Fitting a helical minibinder to the loops of a Flavobacterium lipocalin

A phenylalanine sits beside an isoleucine in one loop of a lipocalin family protein from Flavobacterium sp., making a greasy patch among loops that also carry proline, asparagines and acidic residues. That surface was the target for an 81-residue, three-helix minibinder. All structures and binding changes here came from a computer model's assessment of each interface, and none was measured.

Target sequence: MKNIILLFFSFVLISSCSSTSEEVAVDQSEVGTWRLIEVLTDPGDGSGTFQPVVSSKTVTFETNGTVRCLGNLCNLSITSSPQTTGTYSRNTRSITTSNCNQLQLTYEITADELIINYPFIETCKSKYVRIQ

Starting binder: SEEERIRRLKKELQRLLQEHQRLKEQLKEVKKQGTPKSKKKEEELVKIILKLKEEIQEIIMELMKLMGGDGEIIQFIIQQQ

Computed backbone of the complex, before any changes:
Amino acid sequence: MKNIILLFFSFVLISSCSSTSEEVAVDQSEVGTWRLIEVLTDPGDGSGTFQPVVSSKTVTFETNGTVRCLGNLCNLSITSSPQTTGTYSRNTRSITTSNCNQLQLTYEITADELIINYPFIETCKSKYVRIQ
Amino acid sequence: SEEERIRRLKKELQRLLQEHQRLKEQLKEVKKQGTPKSKKKEEELVKIILKLKEEIQEIIMELMKLMGGDGEIIQFIIQQQ
Repeated sequence: MKNIILLFFSFVLISSCSSTSEEVAVDQSEVGTWRLIEVLTDPGDGSGTFQPVVSSKTVTFETNGTVRCLGNLCNLSITSSPQTTGTYSRNTRSITTSNCNQLQLTYEITADELIINYPFIETCKSKYVRIQ
Repeated sequence: SEEERIRRLKKELQRLLQEHQRLKEQLKEVKKQGTPKSKKKEEELVKIILKLKEEIQEIIMELMKLMGGDGEIIQFIIQQQ
């Protein structure tokens, strides 16, 4: 008699979360406009963290494979001039710049944040937030 | 001349890469000390190193522009530090 009652209590708690097949928008499209909000540089010891910046620099990923940047796509500068461009590949998550001769960047999208990685010495990254 | 500018930039890049490596070693030593006094020195070194990284990055980008996008040469220079 007692053992049956204990099993009954355990069963109720487990069944409240049985359906977790929710529609998750994995691989949010990079298409849209993103504004620079943070920059990470590292002196070579792994201590670098993202630091906020005040910038009007933007990158726009277009459906046709073009990236347009208000600012210099090729470096971490916070200036929003001149305008630069490139192309991107979704398969490799990469940007090939037009104004910087074959410089290839990589990017990641995490929860409405775009991170661009630069192939420089020590870690160099920029972080953008979606504005369109 | 453009060739002379490339030569000067390569020489400056090598000098700055050597300086960067030297400053990284200094930072490593200062971090081992772990005293309040050495923390101020650590902060100053980090500022210097990050400014030096900016200069190095600018020279690398200028070299890529002048050399017509020869990324293999630039990657080789980066890896030689």

In the starting model, the binder's second helix ran from the target's P43 loop, past F120 and I121, to N101 and L103. The first helix supplied K24 and K31, which formed salt bridges with target E122 and D45. A script chose the mutations, always applying them to the best binder so far, called the parent sequence.

The first mutant combined K53L and D70A, and its predicted affinity was far higher than the starting binder's. In helix 2, K53 had hydrogen-bonded to the backbone of target D42 and T123 while lying against I121 and E122. Leucine gave up those bonds and settled against target P43 and E122, and binder H20 gained a hydrogen bond to the P43 backbone. Position 70, in helix 3, only grazed the target before and after. Sparing a charge from partial burial may have helped, though the two mutations were not separated. Both were carried forward.

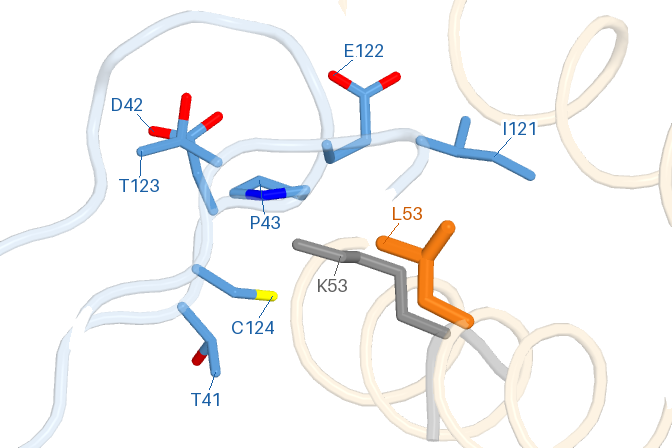
K53L beside target D42, P43, I121 and E122, with the old side chain gray, the new one orange and target residues blue. Here and below, any dashes link polar atoms that lie close in one sampled model; only those that persist from model to model count as bonds in the text.

With Q57Y and M61Y, both in helix 2, the modelled complex stayed about as strong as before. Q57 had touched only target F120, whereas tyrosine also reached I121 and C124 and hydrogen-bonded to the E122 backbone. Y61 left target C100 and L103 for C74 and a hydrogen bond with N72. Binder L27 and L50 lost contact with target P43 and D42, respectively, perhaps offsetting the additions. The parent sequence was unchanged.

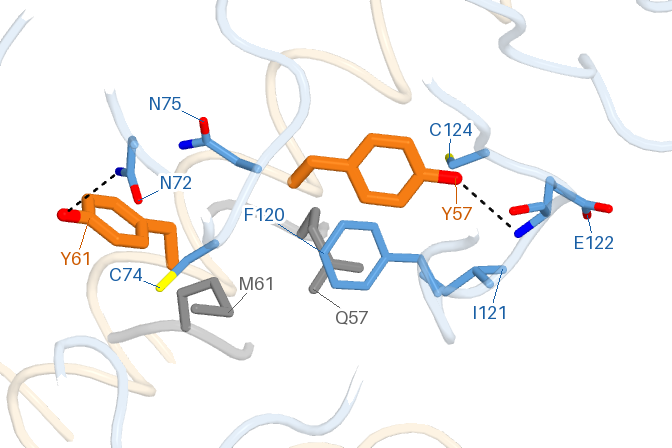
Q57Y and M61Y with target N72, C74, F120, I121 and E122.

Next came L27M with G68K, and the predicted verdict was a large loss. L27 in helix 1 had rested on target P43 and D45, while G68, in the turn after helix 2, skimmed target N101. The mutant could not be placed reliably on the target, so there were no new contacts to explain the drop.

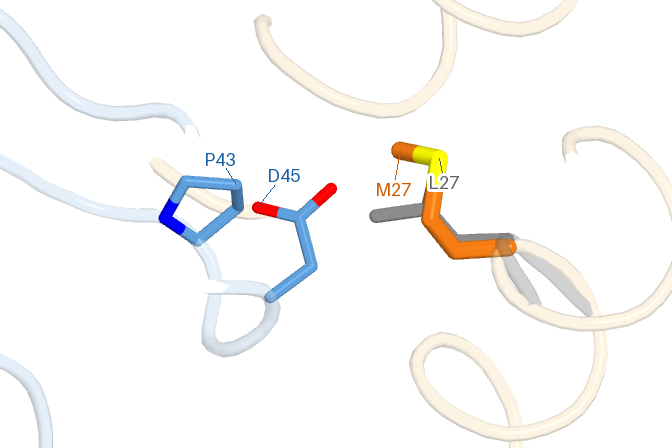
L27M, laid onto the earlier design's pose, with target P43 and D45.

Consider M61Y, G69S and I78R together. Relative to the parent sequence, expected affinity was neither raised nor lowered. Y61 again traded target C100 and L103 for N72 and C74. S69 stayed at the fringe of target N101, as glycine had, and position 78 in helix 3 found no lasting partner with either side chain. The set was not kept.

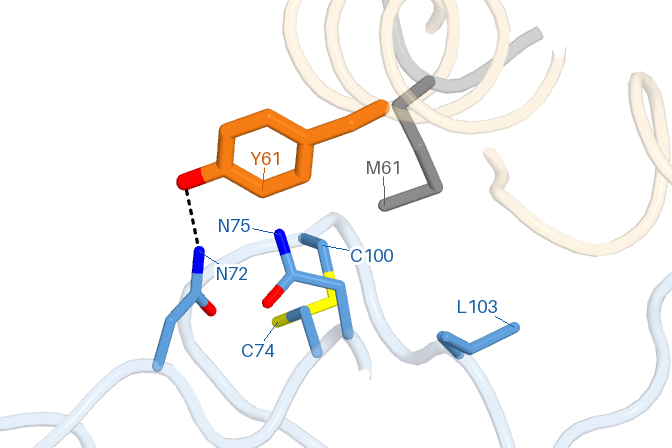
M61Y among target N72, C74, C100 and L103.

Owing to L53K and M64H, the modelled complex weakened sharply. The restored lysine regained its bond to the target's D42 backbone but lost leucine's contact with P43. Near the end of helix 2, M64 had leaned on target L103 and bonded through its own backbone to N101. Histidine bonded to the backbone of target C100, N101 and L103. Polar groups must shed water to make such bonds, and that cost may have outweighed the return at either position.

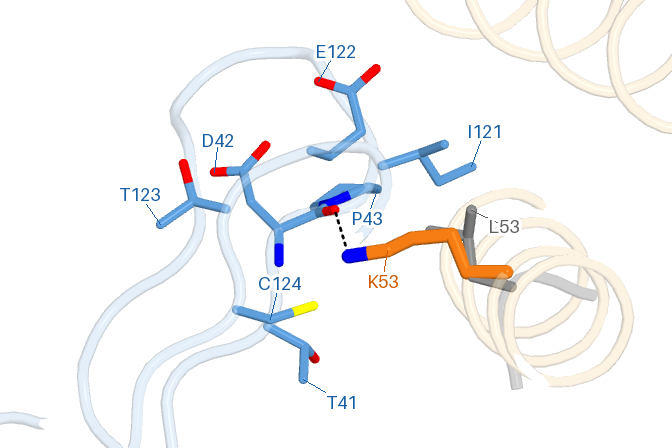
L53K with target D42, P43, I121 and E122.

Q57Y and M61Y returned alongside G68P and I77A, and the computed result was a gain. The tyrosines repeated their earlier contacts, Y57 across target F120, I121, E122 and C124, and Y61 at N72 and C74. P68 only brushed target N101, and A77 came just within reach of I121. Since the tyrosines alone had been neutral, the difference lay with P68, A77 or both, possibly through a stiffer turn or a better-seated third helix. All four entered the parent sequence.

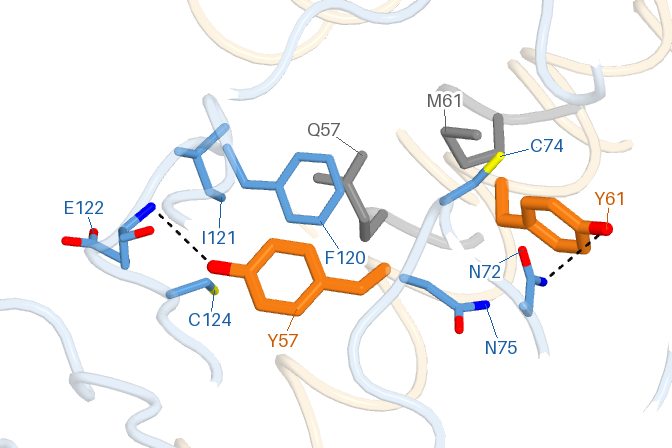
M61Y and Q57Y with target N72, C74, F120, I121 and C124.

For H20D, I49K, M64Y and G69L together, predicted affinity fell far below that of the parent sequence. H20 had lain against target E122 and bonded to the P43 backbone, I49 had touched P43, M64 had covered C100 and L103, and G69 had been near N101. No trustworthy arrangement emerged for the mutant. An aspartate facing the target's glutamate was one plausible problem among several.

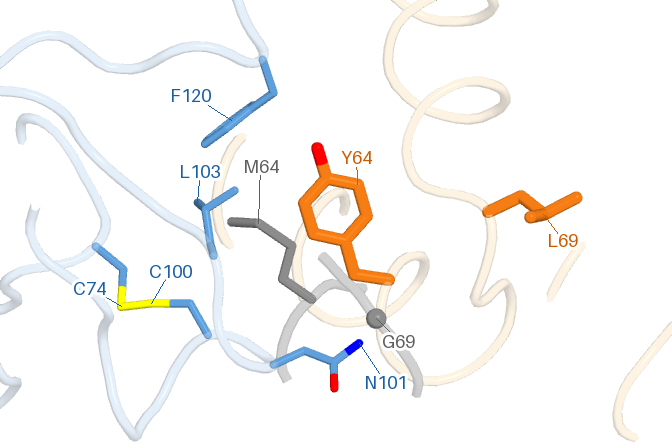
M64Y and G69L with target C100, N101 and L103.

With Y57L and I74V, the complex was predicted to weaken greatly. Leucine still touched target F120 but lost I121, C124 and the hydrogen bond to the E122 backbone. In helix 3, the shorter valine let go of target F120 and scarcely reached P119. Both mutations withdrew contact from the same target loop, which probably explained the loss.

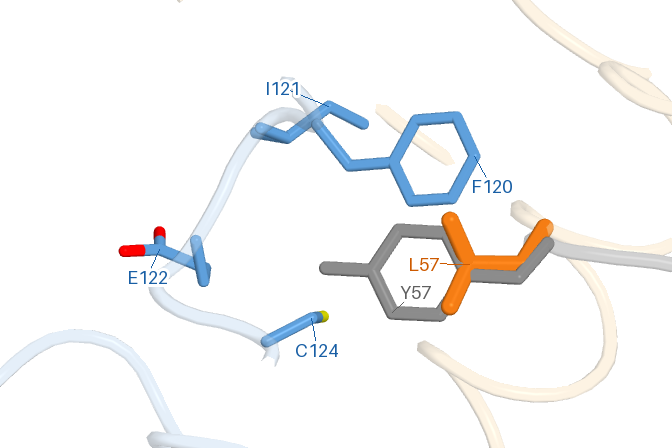
Y57L facing target F120, I121, E122 and C124.

G69S and I78R were then tried as a pair, and the prediction was a gain. S69 remained marginal at target N101. I78 had only grazed target I121, but arginine hydrogen-bonded to the P119 backbone, and binder L17 picked up contact with I121. A long hydrogen-bond donor suits a proline's backbone, which can only accept. These mutations had been part of a neutral mutant earlier, so the intervening changes may have brought R78 within range. Both were kept.

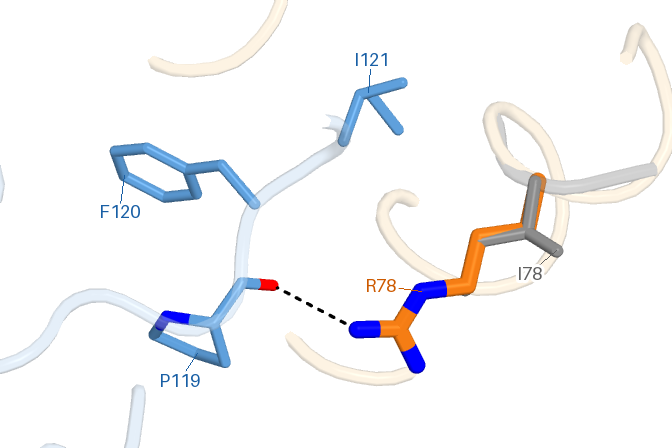
I78R beside target P119, F120 and I121.

Take A70Y with R78F, both in helix 3. Computed affinity was lower than for the parent sequence. Tyrosine kept alanine's contact with target L103, spread onto P119 and F120 and bonded to the P119 backbone, but the backbone pairing with target N101 disappeared. F78 could not replace arginine's hydrogen bond and hardly met target I121. The added aromatic surface apparently did not repay the lost bonds.

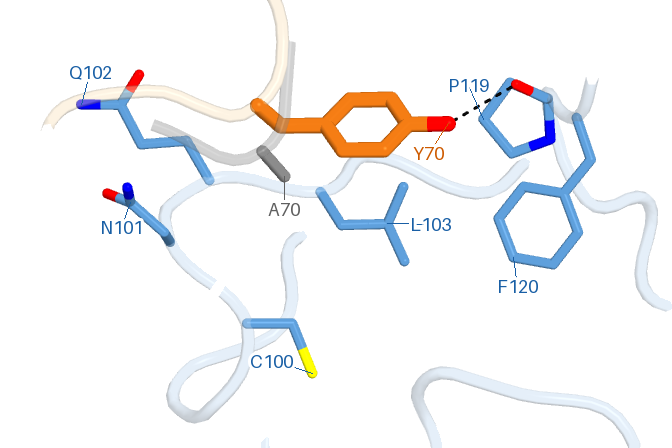
A70Y with target N101, L103, P119 and F120.

Under Y57D and R78M, the modelled complex became much weaker. Aspartate retained only a glancing contact with target F120, where tyrosine had spanned the loop. Methionine lay against target I121 but gave up the bond to P119. A short, charged side chain at 57 was probably a poor match for a greasy patch bordered by the target's acidic E122.

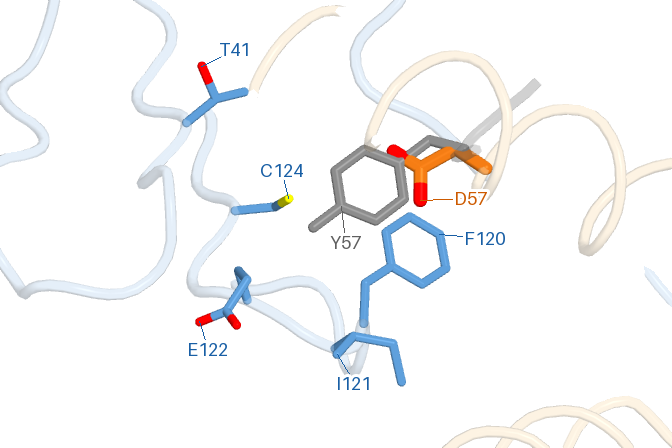
Y57D with target F120, I121, E122 and C124.

The verdict on Q14R, A70S, Q75E and A77V was a predicted loss. Positions 14 and 75 had no stable target partner before or after, and valine touched target I121 as alanine had. S70 added hydrogen bonds to the backbone of target N101 and L103, yet binder R78 lost its bond to P119. Slightly larger side chains at 70 and 77 may have nudged helix 3.

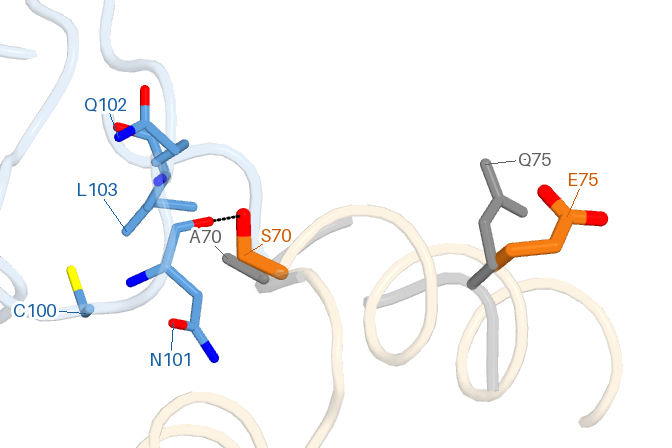
A70S and Q75E with target C100, N101, Q102 and L103.

V30A and I74L left the expected affinity about level with the parent sequence. Position 30 in helix 1 made no consistent contact either way, and leucine at 74 met target F120 just as isoleucine had. That spot seemed to tolerate a different hydrophobic shape of the same size. Neither mutation was adopted.

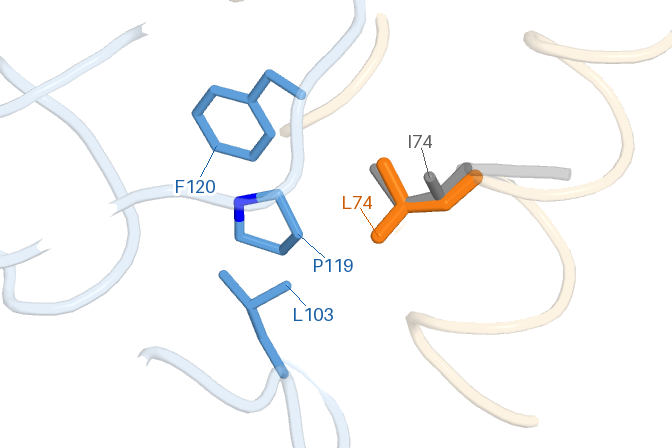
I74L near target L103, P119 and F120.

Owing to E25Q, I60Q and K65M, the modelled complex strengthened. Position 25 stayed out of the interface. In helix 2, I60 had hardly reached target I121, while glutamine lay against F120. K65 had hovered near target N99 and N101, whereas methionine nestled against N99 and C100 and bonded through its backbone to N101. Flexible, uncharged side chains may have fitted these edges more closely, though no single mutation could be credited. All three joined the parent sequence.

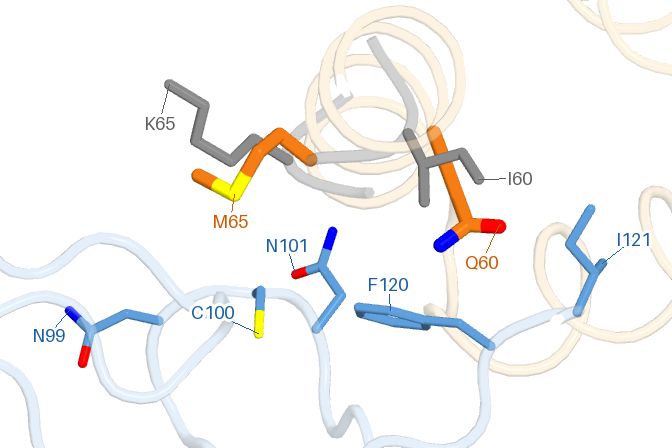
K65M and I60Q with target N99, C100, N101 and F120.

For L50A, Y57F, Q60D and R78E, the computed outcome was a heavy loss. The model found no dependable placement, leaving only the old contacts as clues. The mutations shortened the leucine that had covered target T41 and P43, removed the groups that had bonded to the E122 and P119 backbones, and put an acid where Q60 had met F120. Any of these could have contributed.

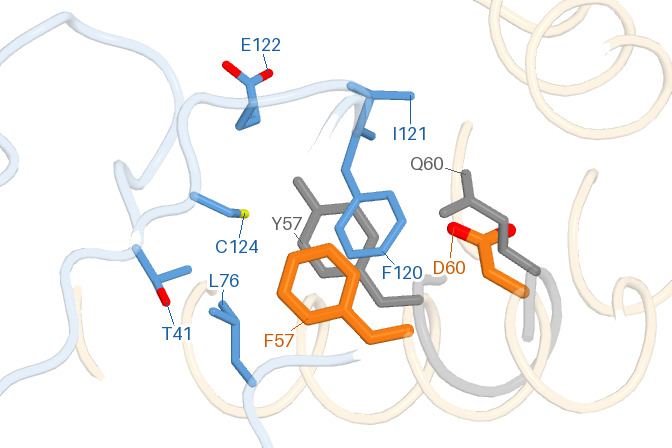
Y57F and Q60D with target F120, I121, E122 and C124.

Consider L17F with M64D. Predicted affinity dropped relative to the parent sequence. In helix 1, phenylalanine kept leucine's contact with target I121. D64 touched target C100 but lost methionine's hold on L103 and the backbone bond to N101, and binder A70 lost its own bond to N101. A charge beside the target's leucine may have unsettled this end of the interface.

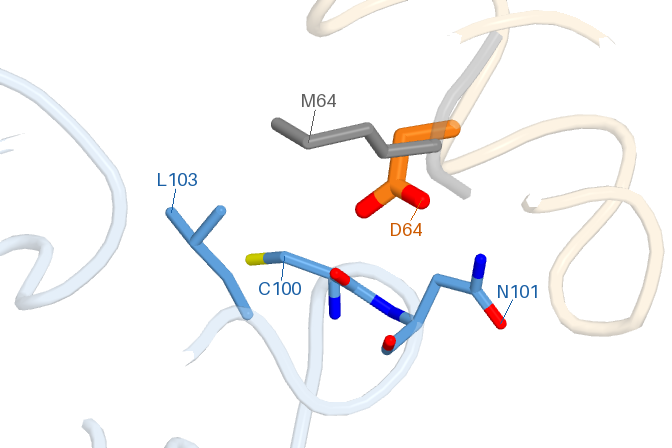
M64D beside target C100, N101 and L103.

With L27M, V46T, M64R and L66A, the computed complex weakened. M27 made only faint contact with target D45, T46 stayed on P43, and A66 lost a marginal contact with N101. Arginine at 64 reached target C100 and L103, but the bonds from binder positions 64 and 70 to N101 vanished, as did Q60's contact with F120. The aspartate mutant had shown the same losses, suggesting that neither charge suited position 64.

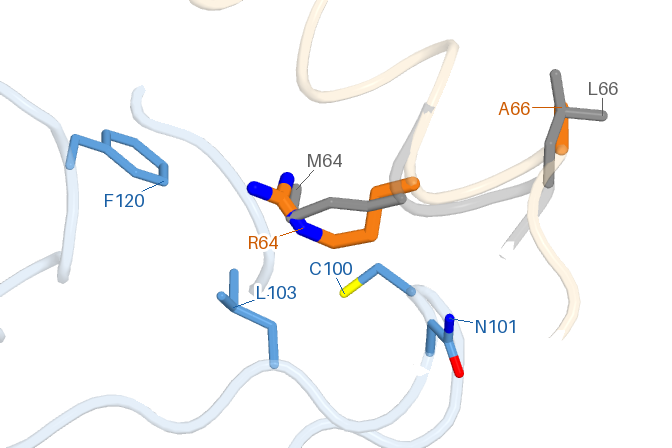
M64R and L66A with target C100, N101, L103 and F120.

K24L, L27P, Y57F and I74F were assessed together, and the prediction was a large loss. K24 had formed a salt bridge with target E122, L27 had touched D45, Y57 had bonded to the E122 backbone, and I74 had rested on L103 and F120. The mutant's position was too uncertain to read contacts from. A proline inside helix 1 and the removal of the lysine's charge were both plausible causes.

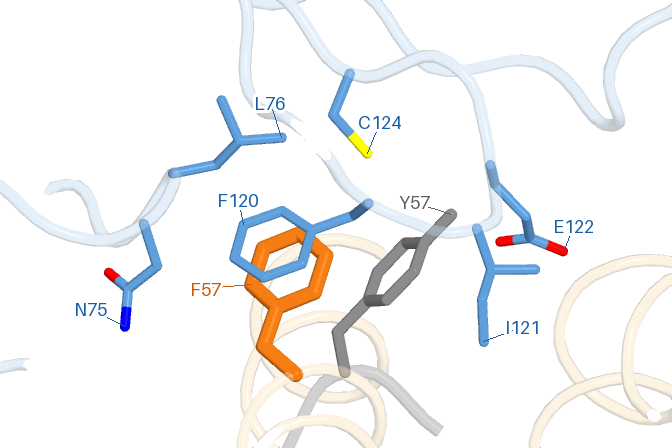
Y57F among target N75, L76, F120, I121 and E122.

The best design overall was the parent sequence carrying E25Q, K53L, Q57Y, I60Q, M61Y, K65M, G68P, G69S, D70A, I77A and I78R. Its interface was modelled with confidence, and its predicted binding was far better than the starting binder's.

Final binder: SEEERIRRLKKELQRLLQEHQRLKQQLKEVKKQGTPKSKKKEEELVKIILKLLEEIYEIQYELMMLMPSAGEIIQFARQQQ

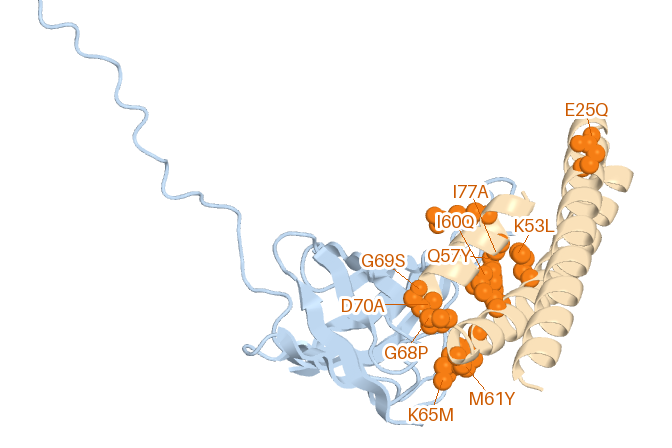
The whole final complex, with the target pale blue, the binder pale orange and side chains that differ from the start as orange spheres.

The predictions favored a binder that surrounded the target's F120 and I121 with uncharged side chains: tyrosine at 57, which also bonded to the E122 backbone, glutamine at 60, and isoleucine or leucine at 74. Target P43 was covered by hydrophobic residues at binder positions 46, 49, 50 and 53. Along target N99 to L103, the favored set was methionine at 64 and 65 and a small alanine at 70, with the binder's backbone bonding to N101. Polar contacts lined the rim, where binder H20 and K24 met target E122, K31 met D45, Y61 met N72 and R78 met the P119 backbone.

The predictions went against mutants with lysine at 53, a smaller residue at 57, histidine or a charge at 64, something larger than alanine at 70, or a replacement for arginine at 78. Because mutations always came in groups, these preferences remained inferences. Extra hydrogen bonds were no guarantee of a predicted gain, particularly when existing contacts were lost along the way.